# Reading a nanobody interface on an archaeal TusA protein

A surface covered in charged and polar groups is hard to bind, because each group that gives up its water needs a suitable partner in return. The site on this target, an archaeal sulfurtransferase of the TusA family, posed that problem: its strands and loops were rich in carboxylates, while the adjoining helix carried lysines.

Target sequence: MKEHNDELDCSGMNCPLPILKTKMKIDTMDNGDVLRVIATDPGACNDMPAWTSRVGHELVESCEEGDKFVFYIRKGE

Starting nanobody (VHH): QLQLVESGGGLVQAGGSMRLSCAASRNDDIISMGWHRQAPGKQRELVAKIFRERIRYADSVKGRFTISRDNTKNTVYLQMNSLKVEDTAVYYCAARERNGFPNYWGQGTQVTVSS

Backbone model:
């Protein structure tokens, strides 16, 4: 498990909910914090990297853990 | 509703030490606890926080401040050593639930460091 400062479980949610909730969560975080996001919708595998790049956050890592997709996102300025 | 109660603030001379405490009214689903501070005319900034077993400090306090948690009492502490006038601020306890969006905030406690 990679270093992180916050966590959000989006299991069972379909696109675009994982992205929307991730945005809402990151907006409340301290700059430089790393959020661990858990999703089950395969669409998040494309959406999460695209969104984080577009808005200036850093996708530190993405991986599969069992039947789930996990994203580590560092809050940009 | 989660309530956070800070204690331990006050007036201290530069170079001195002070310990802040923050007690949470419940412990279920709290994944992170810590401290932020706001000096007059400044934005609120992170001081230190604990997320599970991970600790993060602001660079300005590393080596001088230590955060700790008493797992049995839902209480987080901030030990502040080698205090500087620049540490003068209102210190706020903050807590975050696993899937919650906003922090819960305490009412704040004033820490004043005199030269």
């Amino acid at each position: 498990m990679k270093e992180h400062n916050d966590e959000l479980d989006c299991s069972g949610m379909n696109c675009p909910l994982p992205i929307l909730k991730t945005k809402m969560k990151i907006d409340t975080m301290d700059n430089g914090d790393v959020l661990r996001v858990i999703a089950t919708d395969p669409g998040a595998c494309n959406d999460m990297p695209a969104w984080t790049s577009r808005v200036g956050h850093e996708l530190v890592e993405s991986c599969e853990e069992g039947d789930k997709f996990v994203f580590y996102i560092r809050k940009g300025e | 509703q989660l309530q956070l109660v800070e204690s331990g603030g006050g007036l201290v001379q530069a170079g001195g030490s002070m310990r802040l405490s923050c007690a949470a009214s419940r412990n279920d689903d709290i994944i992170s606890m810590g401290w932020h501070r706001q000096a007059p005319g400044k934005q609120r900034e992170l001081v230190a926080k604990i997320f599970r077993e991970r600790i993060r400090y602001a660079d300005s306090v590393k080596g001088r401040f230590t955060i700790s948690r008493d797992n049995t009492k839902n209480t987080v502490y901030l030990q502040m050593n080698s205090l500087k006038v620049e540490d003068t601020a209102v210190y706020y306890c903050a807590a975050r639930e696993r899937n919650g969006f906003p922090n819960y905030w305490g009412q704040g406690t004033q820490v004043t460091v005199s030269s």

All structures and binding outcomes here were predicted by computer, and none was measured. Residues are numbered sequentially along each chain, without an antibody numbering scheme.

In the starting model, the binder's CDR2 lay against the target's N-terminal segment and the region around Asp30 and Asp33. CDR3 reached the target's first strand, Asp6 to Asp9, and its helix, Lys21 to Thr28. Each design was made from and compared with the current lead, the best sequence up to that point.

## Around the N-terminal segment and the helix

The first design carried Ile31Asn in CDR1, where the isoleucine had no stable contact with the target. Predicted affinity was essentially unchanged, and the mutation was not kept. The asparagine found no partner either, which probably explains the indifference.

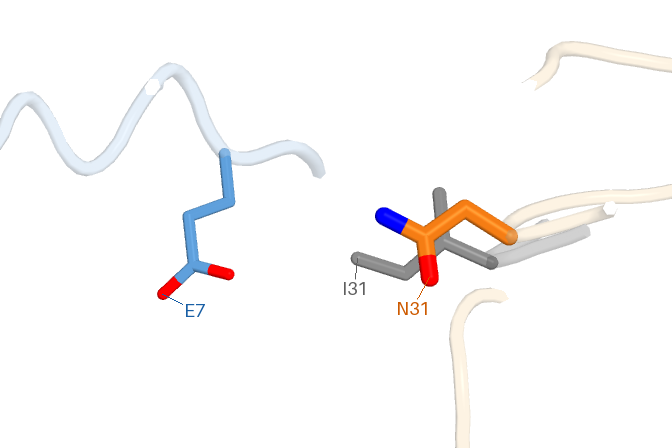
Ile31Asn is shown near target Glu7, with the old side chain gray, the new one orange and the target blue. Throughout, dashed lines are the polar contacts of just the one model drawn; the text follows the consensus of the predictions, so the two can differ.

Arg52Ser replaced a CDR2 arginine that hydrogen-bonded to target His4 and formed a salt bridge with Glu7. This design had lower predicted affinity. It could not be placed reliably on the target, but serine presumably lacked both the reach and the charge for those interactions.

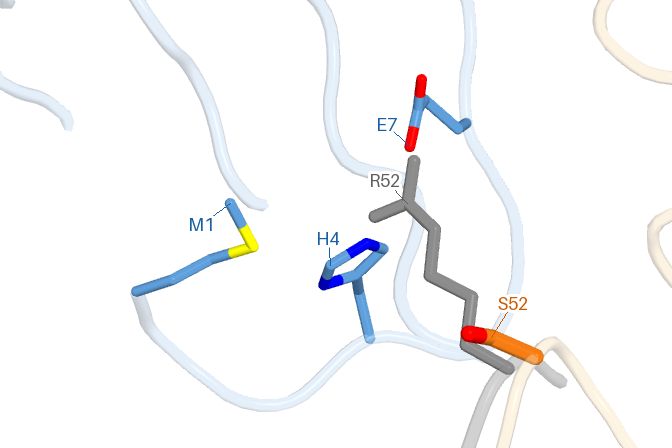
Arg52Ser is shown with target Met1, His4 and Glu7.

In CDR3, Asn103Ala changed a residue that only grazed target Thr28. Predicted affinity stayed about level, so the starting sequence remained the current lead. Alanine made no lasting contact, and a new salt bridge between binder Arg98 and target Asp9 brought no evident benefit.

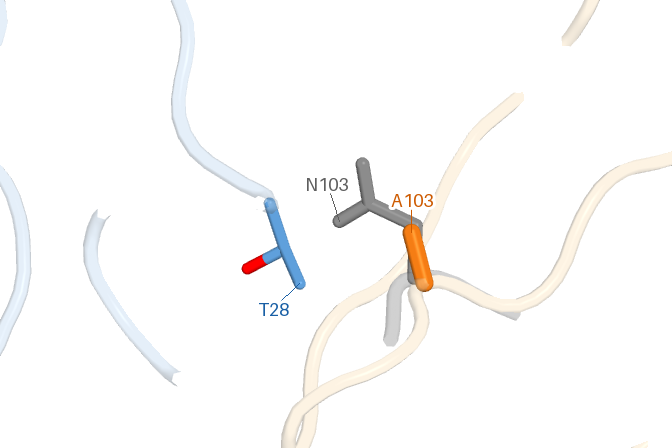
Asn103Ala appears beside target Thr28.

The next design combined Arg54Tyr and Arg96His. Arg54 had rested against target Glu3 and His4. Arg96 had paired with target Asp6 and hydrogen-bonded to Thr28, while lying near the positive charge of Lys25. Predicted affinity was higher, and this design became the current lead.

Tyr54 hydrogen-bonded to the backbone of target Met1 and lay along Lys2, Glu3 and His4. His96 hydrogen-bonded to target Asp6 and touched Thr28 and Met29. Elsewhere, binder Ile31 now met target Glu7, while binder Phe101 lost a backbone hydrogen bond to Thr28. Broader aromatic packing and less repulsion from Lys25 were both plausible causes, but this comparison could not separate them.

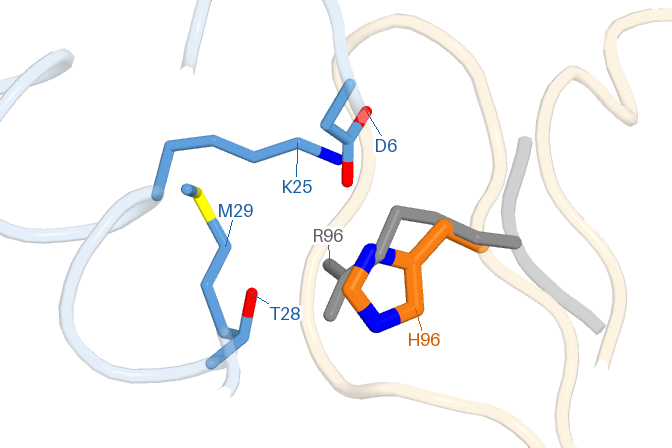
Arg96His is shown among target Asp6, Lys25, Thr28 and Met29.

## Between the first strand and Lys25

Asn99Arg altered a CDR3 residue that sat against target Leu8 and hydrogen-bonded to the backbone of Asp9. The result was much lower predicted affinity, with no dependable model of the complex. A short amide can suit a close approach to the main chain, and the longer arginine probably could not reproduce that geometry.

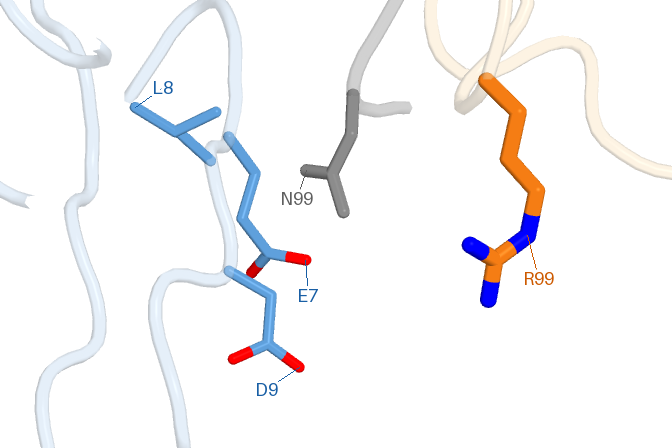
Asn99Arg is overlaid on the current lead's pose beside target Glu7, Leu8 and Asp9.

Ile31Lys put a positive charge where the isoleucine now touched target Glu7. Predicted affinity fell steeply, and the new contacts were uncertain. Although carboxylates lay nearby, so did target Lys25, and a long cationic side chain may have been crowded or repelled.

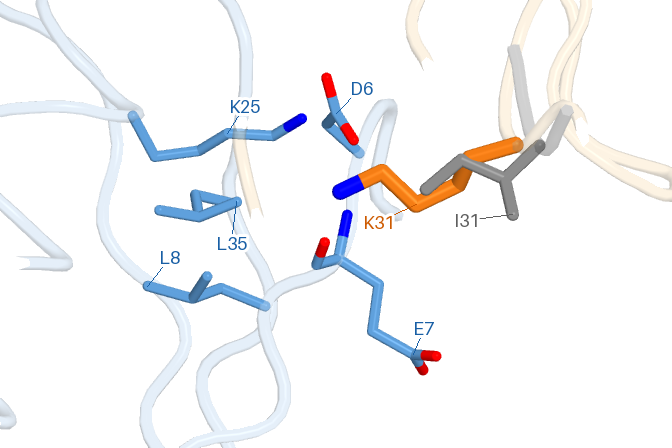
Ile31Lys is overlaid on the current lead's pose near target Asp6, Glu7, Leu8 and Lys25.

Glu97Asp shortened a CDR3 residue that used its backbone to hydrogen-bond to target Lys25. Predicted affinity was far lower, and no clear binding arrangement emerged. The contacts did not explain this, since aspartate has the same backbone groups; a change in loop shape was one possibility.

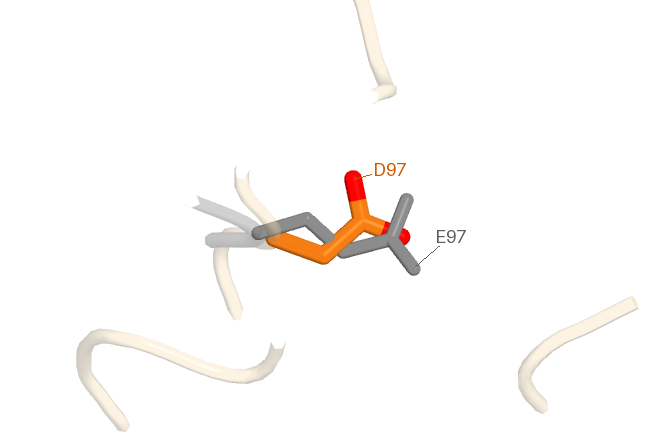
Glu97Asp is overlaid on the current lead's pose, with no target residue close enough to draw.

## The acidic patches and chain end facing CDR2

Lys49Arg and Arg98Glu came together. Lys49 had formed salt bridges with target Asp30 and Asp33, and Arg98 with Glu7. The pair gave much lower predicted affinity and no trustworthy structure. Glutamate may have repelled Glu7, or the bulkier arginine may have fitted poorly between the aspartates.

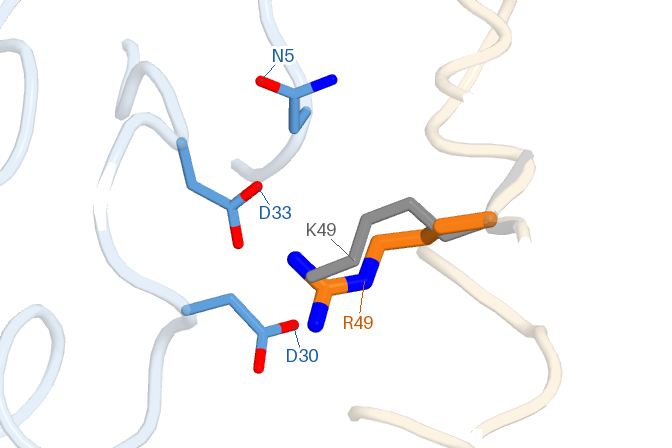
Lys49Arg is overlaid on the current lead's pose with target Asn5, Asp30 and Asp33.

Arg52Leu exchanged the arginine that engaged target Met1, His4 and Glu7 and also lay near the like charge of target Arg36. Predicted affinity dropped sharply, leaving the binder's position unresolved. As with serine, losing the hydrogen bond and salt bridge probably cost more than any relief from repulsion returned.

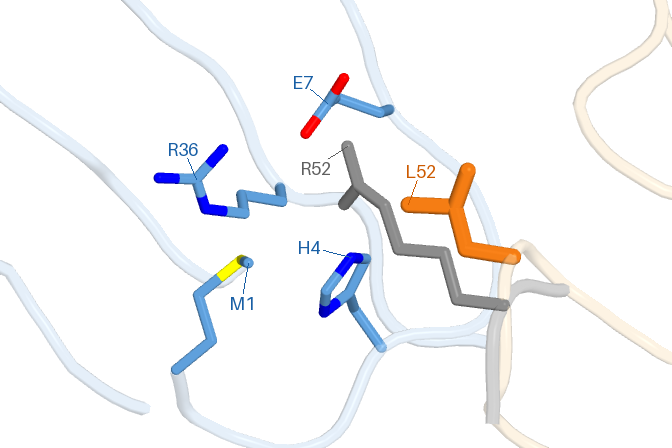
Arg52Leu is overlaid on the current lead's pose among target Met1, His4, Glu7 and Arg36.

Another design joined Lys49Gln, at the bridge between target Asp30 and Asp33, with Glu97Ile, at the backbone contact to target Lys25. Its predicted affinity was far lower, and its contacts could not be assigned. Neutral glutamine cannot form salt bridges, but position 97 had already proved sensitive, so either mutation could have been responsible.

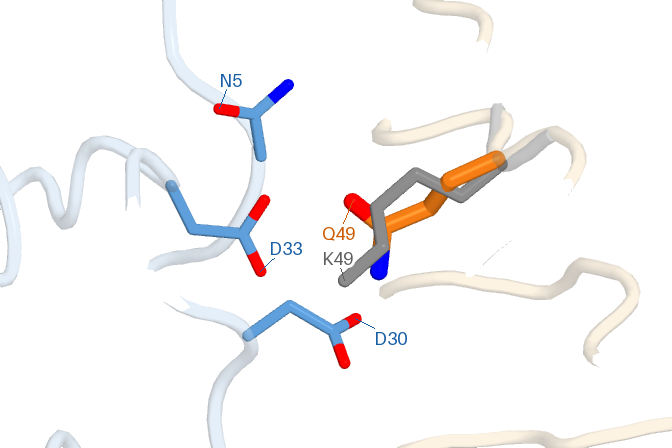
Lys49Gln is overlaid on the current lead's pose near target Asn5, Asp30 and Asp33.

Lys49His changed only the lysine that paired with those two aspartates. Here too, predicted affinity was much lower, without a convincing bound model. Histidine is shorter and mostly uncharged at neutral pH, which suggested that this acidic pair needed a positive charge at lysine's reach.

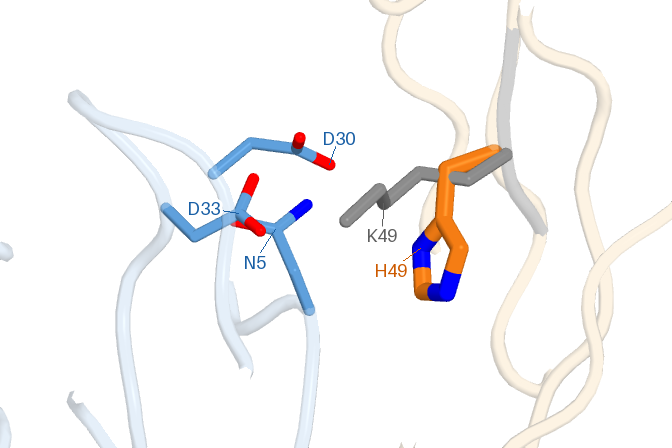
Lys49His is overlaid on the current lead's pose beside target Asn5, Asp30 and Asp33.

Tyr54Thr was combined with Glu97Asp, changing both the ring that lay along target Met1 to His4 and the residue whose backbone bonded to Lys25. A large fall in predicted affinity followed, and the interface could not be modelled with confidence. Glu97Asp had caused a large fall alone, so little could be inferred about threonine.

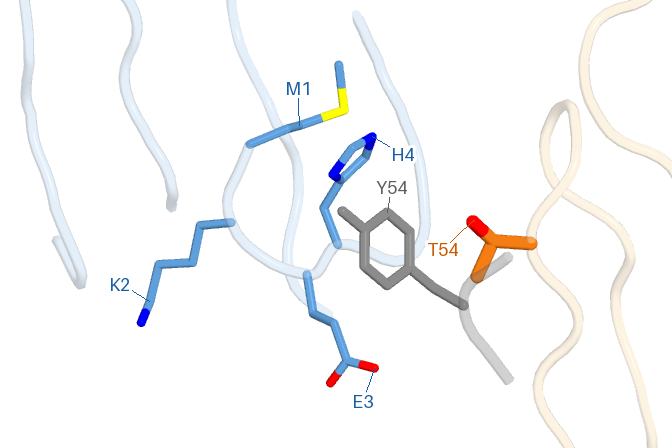
Tyr54Thr is shown with target Met1, Lys2, Glu3 and His4.

Tyr54Ser, made alone, replaced the tyrosine that bonded to the target's Met1 backbone and covered Lys2 to His4. Predicted affinity was lower. Serine merely brushed Glu3, and binder Ile31 and Lys49 lost their packing against target Glu7 and Asp33, respectively. The tyrosine therefore seemed to contribute through its broad ring and distant hydroxyl, which a small alcohol could not imitate.

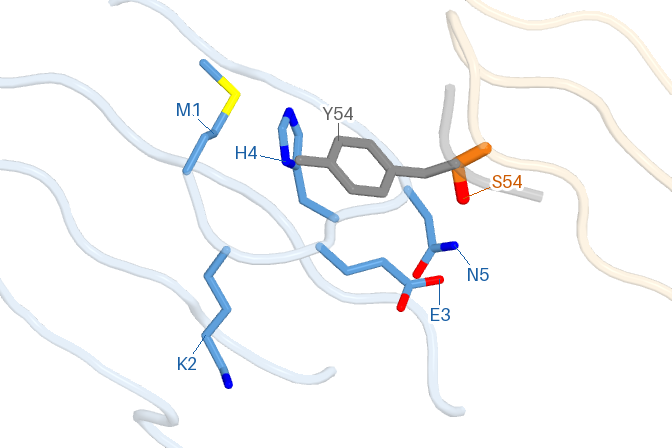
Tyr54Ser appears alongside target residues Met1 to Asn5.

Arg52Lys and Arg56Lys exchanged one cation for another at two sites. Arg52 had engaged target Met1, His4 and Glu7, while Arg56 had bonded to the backbone of target Asn31, touched Gly32 and paired with Asp33. Predicted affinity came out far lower, with no reliable placement. Charge alone was apparently insufficient at one or both sites, perhaps because arginine's flat guanidinium reaches farther and can donate more hydrogen bonds.

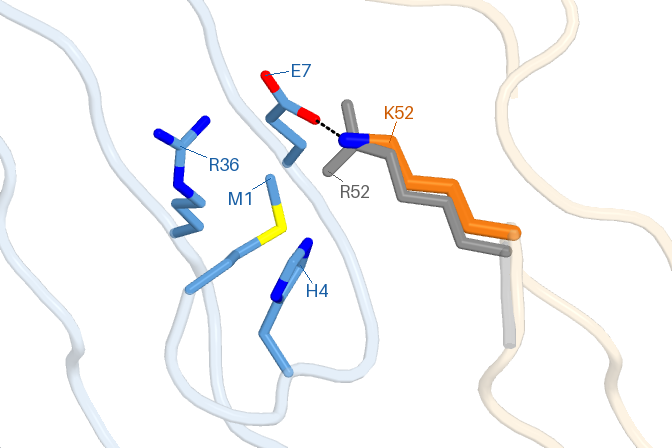
Arg52Lys is shown with target Met1, His4, Glu7 and Arg36.

## Thr28, Asp6 and the helix face

Asn103Ala was now made in the current lead, which still carried just Arg54Tyr and Arg96His. In this setting, Asn103 hydrogen-bonded to the backbone of target Thr28. Predicted affinity rose, and the mutation was carried forward.

Alanine itself had no persistent contact. Binder His96, however, left target Asp6 and hydrogen-bonded to both the backbone and side chain of Thr28. Binder Lys49 gained contact with target Asn5, and binder Ile31 lost contact with Glu7. Removing the amide may have freed Thr28 for the histidine, which would fit the lack of effect earlier, when Arg96 already held Thr28.

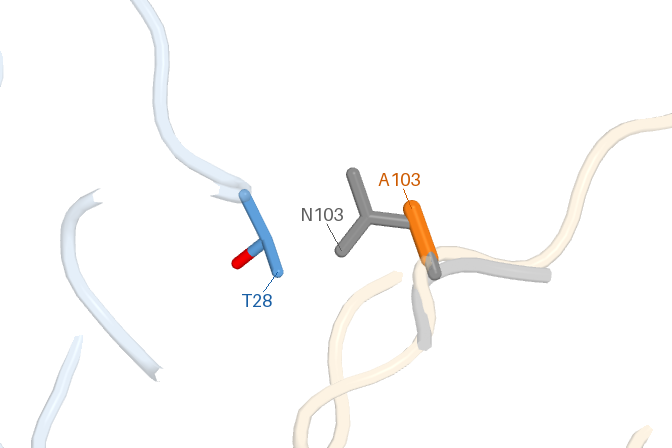
Asn103Ala is shown next to target Thr28.

Ile31Asn was then made in this new background, where the isoleucine again had no regular partner. The design had higher predicted affinity and became the current lead. The asparagine hydrogen-bonded to target Asp6 and the backbone of Glu7, although binder Ser32 lost its bond to the target's Asn5 backbone and binder Arg98 its salt bridge to Glu7. The departure of His96 may have left Asp6 available, letting a previously neutral mutation help.

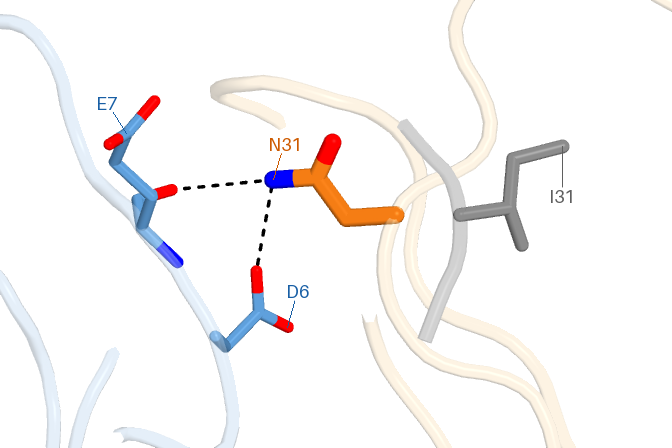
Ile31Asn is shown with target Asp6 and Glu7.

His96Gly removed the side chain at the position that hydrogen-bonded to target Thr28. Predicted affinity was much lower, and no well-defined complex resulted. The likely costs were the loss of those bonds and the extra flexibility that glycine gives a loop.

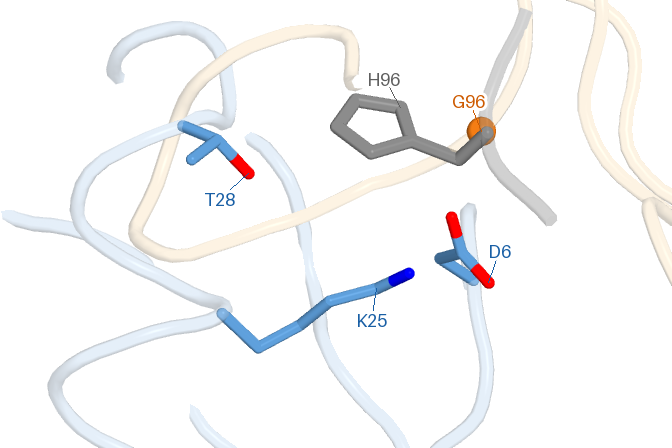
His96Gly is overlaid on the current lead's pose near target Asp6, Lys25 and Thr28.

Lys49Asn was paired with Phe101Tyr. Lys49 had bridged target Asp30 and Asp33, while Phe101 had nestled against target Lys21, Met24 and Lys25, its backbone again bonded to Thr28. Together they lowered predicted affinity greatly and left the contacts undetermined. Losing the lysine's charge could have sufficed, judging by Lys49His, so the effect of the added hydroxyl remained unknown.

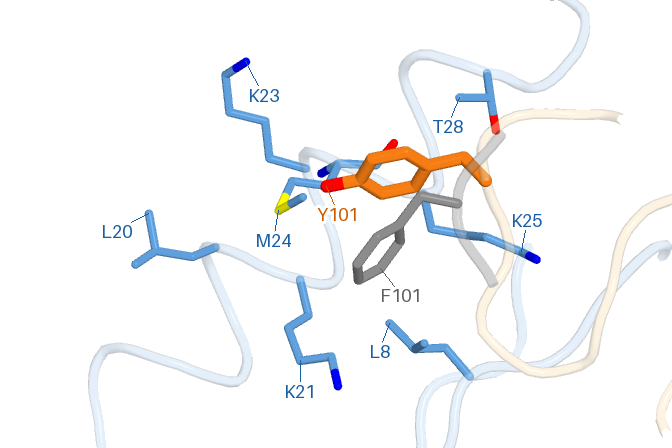
Phe101Tyr is overlaid on the current lead's pose by target Lys21, Met24, Lys25 and Thr28.

## The interface as a whole

The best design overall carried Ile31Asn, Arg54Tyr, Arg96His and Asn103Ala. Its predicted affinity was far higher than that of the starting nanobody, and its interface was modelled with confidence.

Final sequence: QLQLVESGGGLVQAGGSMRLSCAASRNDDINSMGWHRQAPGKQRELVAKIFREYIRYADSVKGRFTISRDNTKNTVYLQMNSLKVEDTAVYYCAAHERNGFPAYWGQGTQVTVSS

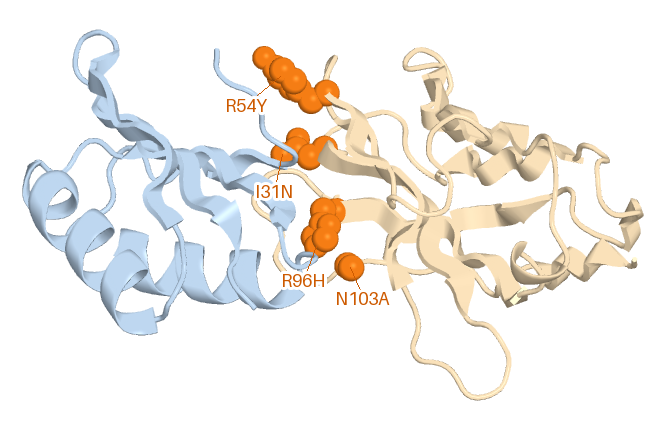
The final complex is shown with the target pale blue, the binder pale orange and the mutated side chains as orange spheres.

In CDR2, the predictions favored precisely placed positive charges: Lys49 between target Asp30 and Asp33, and Arg52 at His4 and Glu7. Binder Arg56 also paired with Asp33, though it was never varied alone. Along the target's N-terminus, they preferred tyrosine at binder position 54 to a small polar residue.

Near the target's first strand and helix, they favored compact hydrogen-bonding side chains: binder Asn31 for Asp6 and the Glu7 backbone, Asn99 for the Asp9 backbone, and His96 for Thr28, accompanied by a small Ala103. Binder Phe101 supplied nonpolar packing against the helix, and Glu97 was preferred to aspartate even though only its backbone made contact.

The predictions argued against neutralizing binder positions 49 or 52, trimming 54, 96 or 97, and putting long cations at 31 or 99 merely because the target is acidic. They also favored judging each mutation in context, since Ile31Asn and Asn103Ala raised predicted affinity only after other parts of the interface had changed.